The target is Active breakpoint cluster region-related protein (ABR) from Bos taurus.

Target sequence: VKISVVTKRERSKVPYIVRQCVEEVEKRGIEEVGIYRISGVATDIQALKAVFDANNKDILLMLSDMDINAIAGTLKLYFRELPEPLLTDRLYPAFMEGIALSDPAAKENCMMHLLRSLPDPNLITFLFLLEHLKRVAEKEPVNKMSLHNLATVFGPTLLRPSEVESKAHLTSAADIWSHDVMAQVQVLLYYLQHPPISF

Starting antibody Fv, numbered sequentially along each chain: VH: EVQLVQSGGGLVKPGGSLRLSCAASGFTFSDYYMNWVRQAPGKGLEWVSYISYSGSYTDYADSVKGRFTISRDNAKNSLYLQMNSLRAEDTAVYYCARELVLSGYYDAFDIWGQGTMVTVSS VL: DIQMTQSPSSVSASIGDRVTITCRASQSISSYLNWYQQKPGKAPKLLIYAASSLQSGVPSRFSGSGSGTYFTLTISSLQAEDFAVYFCQQSYSTPYTFGGGTKVDIK

This is the structural model for those sequences.
């Protein structure tokens, strides 16, 4: 289900699953070594995702008892399973071109314009996630997660080509896939290093 | 400096219409969700409506749905509230408010206009 | 809709007193709870956001705490300029709702 549909239905600006997972990570995961990098147990992740999808009133109890790496995994799974990536597949070519610009002023202008081209629910959800990831990275001395580590985890999750376009490039395009993944990481890293809205 | 300057209030009969305006200065208006909040004389605060960055998304309190329309003109740094089919219970001071756009945990109202009185009476 | 129940409705206190105001939500609102001060004839002023974060320019005698359904605003040493009405507000989901207000008067 698209984010704009979910946020309208929930009467919130950021999907409930995103807010709850981030809140739990903020409470008891911010100092967890390898948070977001370490995989939680897959069956726990699927179970929690199913409880969120069913809007089960036991969600809060389940969150309090769940392994924090499974909660982090549930957040990643939510973004991976969106029908369209958070940064949209329509803007994917533009993000790839923008991050490749060599002139820093041109790159800044392009990358900020691309964010403003997102639907408003996608933009505010991205800003919410971005701020959370910055707070995780502030605790790197304890949790061992740098901005680059977080960009590696979330870049390909939030920005990816359409499924049709991906499959069209399968054959001996392994070098193209490596280049695209590196660029996807660089896009997210750029925004983590150059926040679009000053706080 | 950062400010919101309001206009457009007044006295109107039941069933009438008014349009409130809120002019922003000192900050990048299009980077913020904007809100209307009202306060009946001697009473508490009631949220009325918000509008998204671009104006594409809005929400309203049930008491005003279908009668009030929030809008913005980012080129003019201006926020509006069109109020139709006014009722006596709409009598209040109306405030525009900037939404604090941080981290997504905090939809607090950090900058408020000075308030505009709307009186609906026969 | 999320109902916000604020207490007490008023308090009389002396300069230097510790004043505590409470706010209860009808369902969990996590830390999406804000506090405002309003003086007569003026717009509200943000004091605390996210339950416990002090807004820039607000004196450190103001503090907030709580999460879930129960929240407090504390003024550690009341000053003459703290005469006002105080409101809590949830920003968890629309309609955003306010508590009924607490009037703080000097005794």

Every structure and binding effect described here is a computational prediction, not a measurement.

## Variant 1

Heavy-chain Ser54 hydrogen-bonds to target Asp120, heavy-chain Leu102 grazes target Phe199, and light-chain Ser91 has no lasting contact. What does heavy-chain S54R+L102R with light-chain S91Y do to the strength of the complex?

Result: It is predicted to strengthen it, and all three mutations carry forward. Arg54 forms a salt bridge with target Asp120 and bonds to the backbone of target Leu118. Arg102 reaches target Pro196, Ile197 and Phe199, while Tyr91 only brushes target Arg19. The new charge pair plausibly helps, but no mutation can be credited alone.

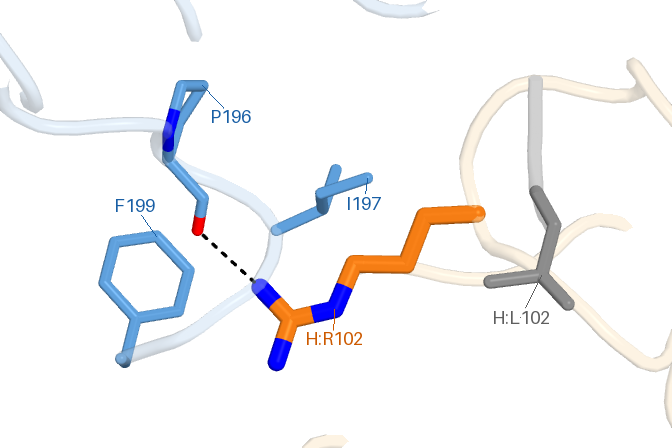
Heavy-chain L102R, with the old side chain gray, the new one orange, and target Pro196, Ile197 and Phe199 blue. Dashes in these pictures mark polar contacts in a single prediction; the text goes by what most predictions agree on, which may be fewer bonds.

## Variant 2

In the heavy chain, Asp31 pairs with target Arg116, Val101 has no stable partner, and Arg102 lies along the target's C-terminal tail. True or false: heavy-chain D31S+V101I+R102P would outperform the best design so far in binding the target.

Result: False, the two are predicted to tie, so nothing is kept. Ser31 and Pro102 meet target Phe199, and Ile101 meets target Glu131. These contacts may simply offset the lost salt bridge and hydrogen bonds.

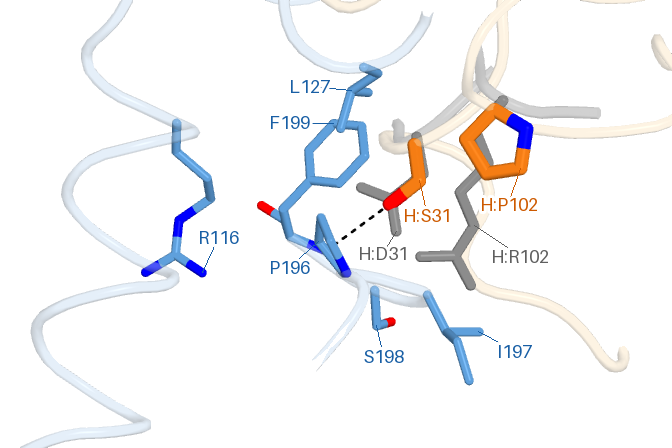
Heavy-chain D31S+R102P near target Arg116, Ile197 and Phe199.

## Variant 3

Light-chain Tyr32 rests against target Arg19 and Glu23 and hydrogen-bonds to that arginine's backbone. How should light-chain Y32K rank against the best design so far?

Result: Far below it in predicted binding. Lys32 gains a salt bridge with target Glu23 but gives up the ring's packing and the backbone bond. A flexible charged side chain apparently cannot replace that broad aromatic surface.

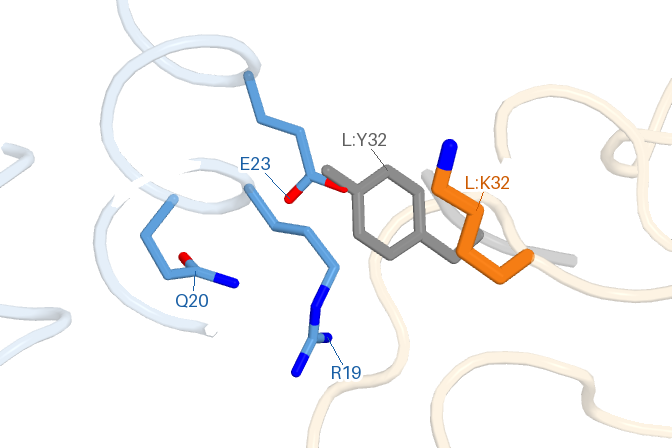
Light-chain Y32K beside target Arg19, Gln20 and Glu23.

## Variant 4

Heavy-chain Ser56 hydrogen-bonds to target Asp120, and light-chain Thr94 to the backbone of target Arg11. What does heavy-chain S56K with light-chain T94D do to the complex?

Result: It greatly weakens predicted binding. The modelled arrangement is too uncertain to show new contacts. Both mutations replace a small hydroxyl side chain with a charged one, and either could be responsible.

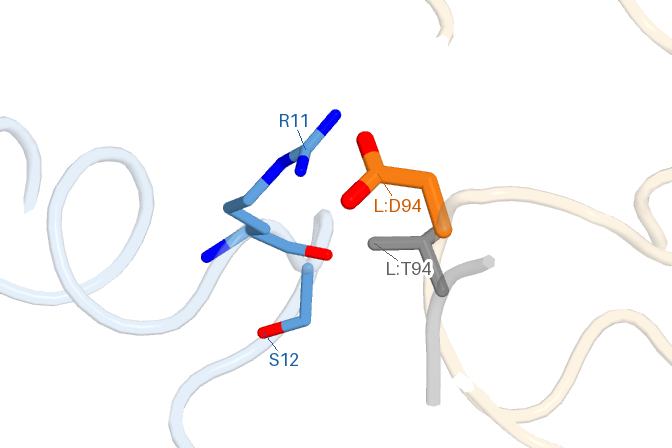
Light-chain T94D with target Arg11 and Ser12.

## Variant 5

Heavy-chain Asp31 still pairs with target Arg116, and heavy-chain Arg102 contacts target Pro196, Ile197 and Phe199. True or false: heavy-chain D31N+R102L would outperform the best design so far.

Result: True, it is predicted to bind better, and both mutations stay. Asn31 settles against target Phe199, the restored Leu102 touches the target lightly, and heavy-chain Val101 now meets target Lys13 and Ile124. Neither charge seems essential, though the two effects cannot be separated.

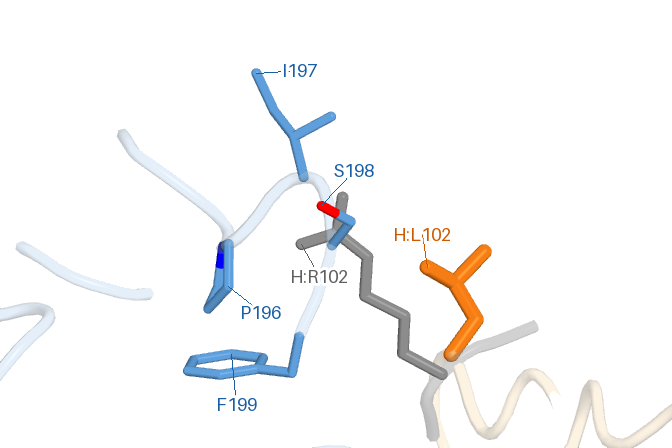
Heavy-chain R102L along target Pro196, Ile197, Ser198 and Phe199.

## Variant 6

In the current heavy chain, Arg54 bonds to the backbone of target Arg116, Leu102 skims target Leu127, Ile197 and Ser198, and Asp107 pairs with target Lys13. Where should heavy-chain R54S+L102P+D107E rank against the best design so far?

Result: Level with it in predicted binding, so it is not adopted. Ser54 hydrogen-bonds to target Asp120, Pro102 makes only glancing contact, and Glu107 touches target Lys13 without a salt bridge. Gains and losses may be cancelling.

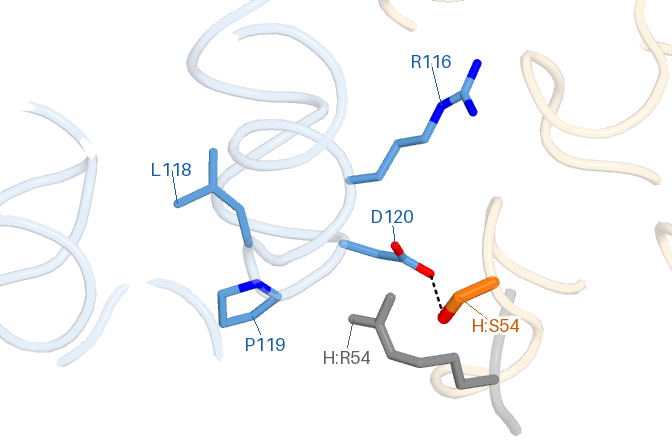
Heavy-chain R54S near target Arg116, Leu118 and Asp120.

## Variant 7

Heavy-chain Asp107 forms a salt bridge with target Lys13, and glutamate carries the same charge one carbon farther out. What does heavy-chain D107E alone do to the strength of the complex?

Result: It is predicted to weaken it sharply. Glu107 keeps the salt bridge, but heavy-chain Asn31 loses target Phe199 and heavy-chain Ser103 loses target Leu127. With these neighbours, the extra length may shift the binding loops.

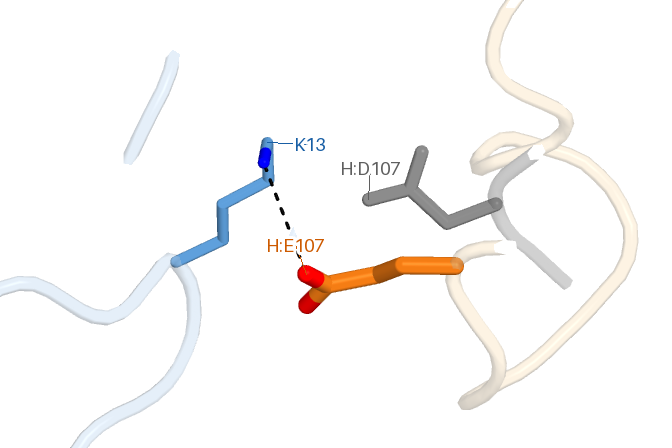
Heavy-chain D107E beside target Lys13.

## Variant 8

Heavy-chain Asn31 rests on target Phe199, heavy-chain Leu102 skims the target's tail, and light-chain Thr94 hydrogen-bonds to target Arg11. True or false: heavy-chain N31S+L102P with light-chain T94I would beat the best design so far.

Result: False, it is predicted to underperform by a wide margin. Ser31 and Pro102 both contact target Phe199. Ile94 keeps the backbone bond to target Arg11 and leans against it, but has no hydroxyl for the side-chain bond, a possible cost.

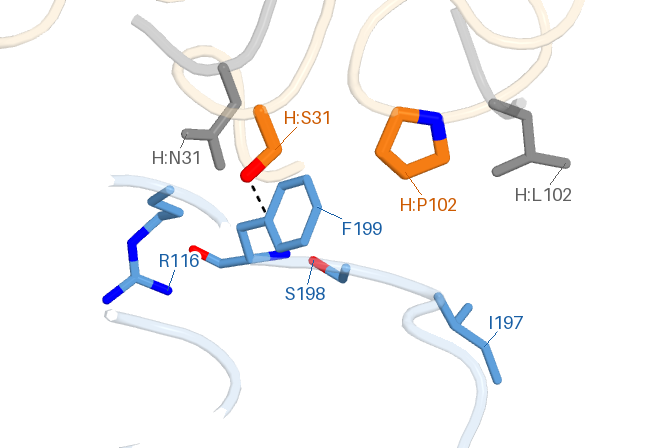
Heavy-chain N31S+L102P with target Arg116, Ile197 and Phe199.

## Variant 9

Start again from heavy-chain Asn31 on target Phe199 and heavy-chain Leu102 lightly touching the tail. How should heavy-chain N31S+L102P by itself rank against the best design so far?

Result: Slightly below it in predicted binding. Both new residues again meet target Phe199, while heavy-chain Val101 loses its packing, perhaps explaining the dip. Variant 8 differs only by light-chain T94I, so that mutation accounts for its much larger drop.

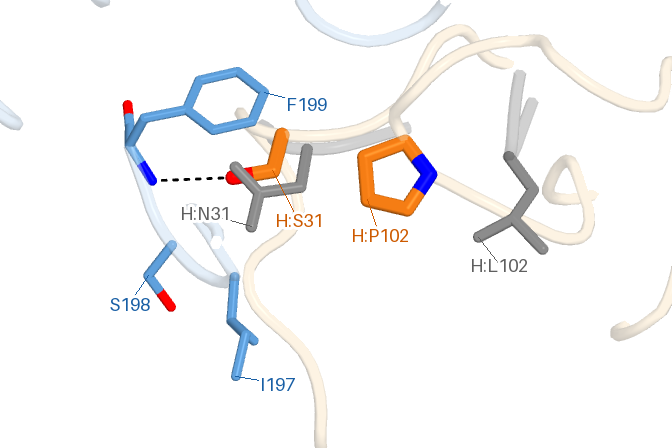
Heavy-chain N31S+L102P beside target Ile197, Ser198 and Phe199.

## Variant 10

Heavy-chain Asn31 contacts target Phe199, and heavy-chain Asp107 pairs with target Lys13. What does heavy-chain N31S+D107E do to the complex?

Result: It weakens predicted binding substantially. Both positions keep their partners, but heavy-chain Val101 loses target Ile124 and heavy-chain Ser103 again loses target Leu127. Ser31 evidently does not make up for Glu107 in this setting.

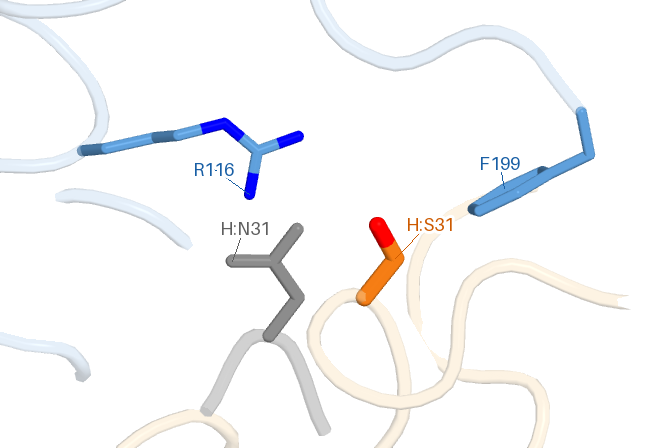
Heavy-chain N31S near target Arg116 and Phe199.

## Variant 11

Heavy-chain Val101 lies against target Ile124 and Lys13, sharing that lysine with heavy-chain Asp107, while heavy-chain Asn31 touches target Phe199. True or false: heavy-chain N31S+V101T+D107E would outperform the best design so far.

Result: True, by a slight predicted margin, and all three carry forward. Ser31 adds a bond to the backbone of target Phe199, and Glu107 both lies against target Lys13 and pairs with its charge.

Only V101T separates this from Variant 10, so it makes a large difference here. Contacts do not explain why, since Thr101 has no consistent partner on the target. Its hydroxyl may help the loop accommodate Glu107.

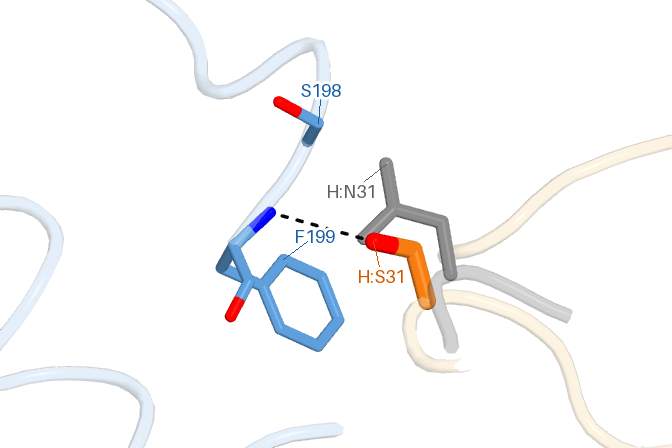
Heavy-chain N31S beside target Ser198 and Phe199.

## Variant 12

In the heavy chain, Thr101 stays clear of the target and Leu102 now rests on target Ile197 and Phe199. Heavy-chain Tyr105 nestles among target Val22, Phe128, Glu131, His132 and Arg135 and hydrogen-bonds to target Glu26. Where should heavy-chain T101V+L102P+Y105W rank against the best design so far?

Result: Far below it in predicted binding. Val101 makes no lasting contact, Pro102 grazes target Ile197, and Trp105 retains only target Phe128. Tryptophan, bulkier and lacking the hydroxyl, probably fits poorly, although it is not tested alone.

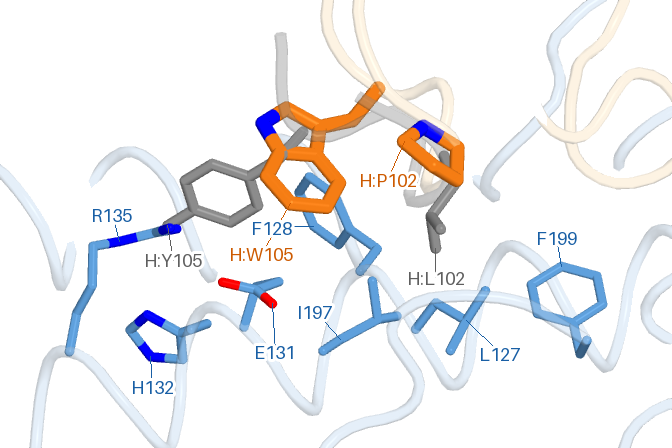
Heavy-chain L102P+Y105W with target Phe128, Glu131, His132, Arg135 and Ile197.

## Variant 13

Heavy-chain Thr101 has no target partner, heavy-chain Leu102 contacts target Ile197 and Phe199, and light-chain Ser31 brushes target Glu23. What does heavy-chain T101V+L102P with light-chain S31N do to the complex?

Result: It is predicted to weaken it slightly. Pro102 touches target Phe199, and contacts at the other two positions are unchanged. Heavy-chain Glu107 loses its salt bridge and light-chain Tyr32 its bond to target Glu23, which may explain the decline. So mild a loss points to Y105W as the main liability in Variant 12.

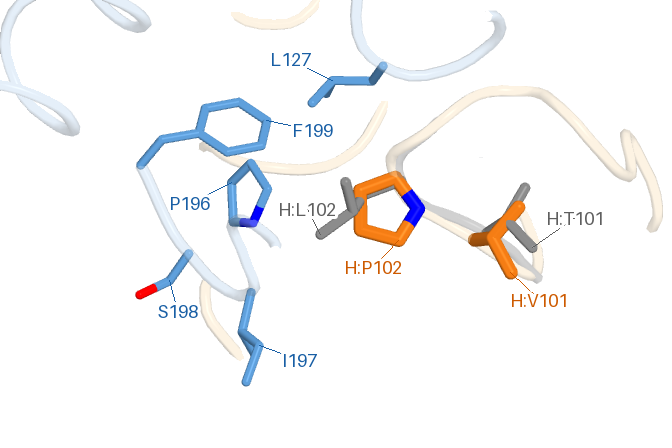
Heavy-chain T101V+L102P near target Leu127, Ile197 and Phe199.

## Variant 14

Heavy-chain Ser56 hydrogen-bonds to the negatively charged target Asp120. True or false: heavy-chain S56K would outperform the best design so far.

Result: False, it is predicted to underperform. Lys56 loses the bond and finds no stable partner. Despite its complementary charge, it is probably too long for a spot that serine reaches directly.

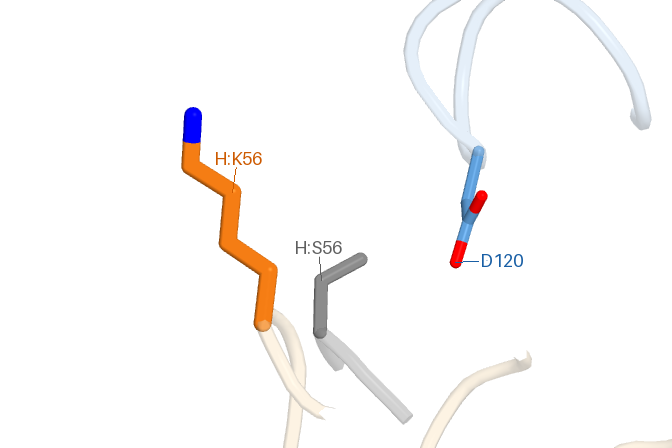
Heavy-chain S56K beside target Asp120.

## What the predictions favor

The best design overall is Variant 11, predicted to bind far better than the start. It carries heavy-chain D31S+S54R+V101T+D107E and light-chain S91Y.

Final sequence: VH: EVQLVQSGGGLVKPGGSLRLSCAASGFTFSSYYMNWVRQAPGKGLEWVSYISYRGSYTDYADSVKGRFTISRDNAKNSLYLQMNSLRAEDTAVYYCARELTLSGYYEAFDIWGQGTMVTVSS VL: DIQMTQSPSSVSASIGDRVTITCRASQSISSYLNWYQQKPGKAPKLLIYAASSLQSGVPSRFSGSGSGTYFTLTISSLQAEDFAVYFCQQYYSTPYTFGGGTKVDIK

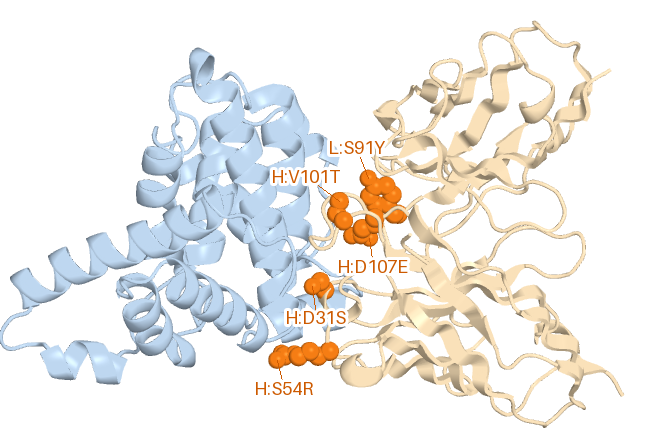
The final complex, with the target pale blue, the binder pale orange, and side chains that differ from the start as orange spheres.

The predictions favor surrounding the target's charges with partners of suitable reach. Target Asp120 takes small hydroxyl side chains at heavy-chain 52 and 56, alongside Arg54, though serine at 54 also bonds to it. Target Lys13 takes acids at heavy-chain 99 and 107, with tyrosines around it. Target Arg11 takes heavy-chain Asp59 and Asp62 and light-chain Thr94.

Tyrosines supply broad packing, notably light-chain Tyr32 against target Arg19 and Glu23, and heavy-chain Tyr105 near target Phe128. The tail around target Phe199 is more tolerant, and heavy-chain Ser31 and Leu102 suit it. No variant with proline at heavy-chain 102 brings an improvement.

The predictions disfavor lysine at light-chain 32 or heavy-chain 56, isoleucine at light-chain 94, and probably tryptophan at heavy-chain 105. They also favor choosing loop neighbours together: in the heavy chain, Glu107 fares poorly with Val101 and Leu102, is tolerated in some variants with Pro102, and does best with Thr101.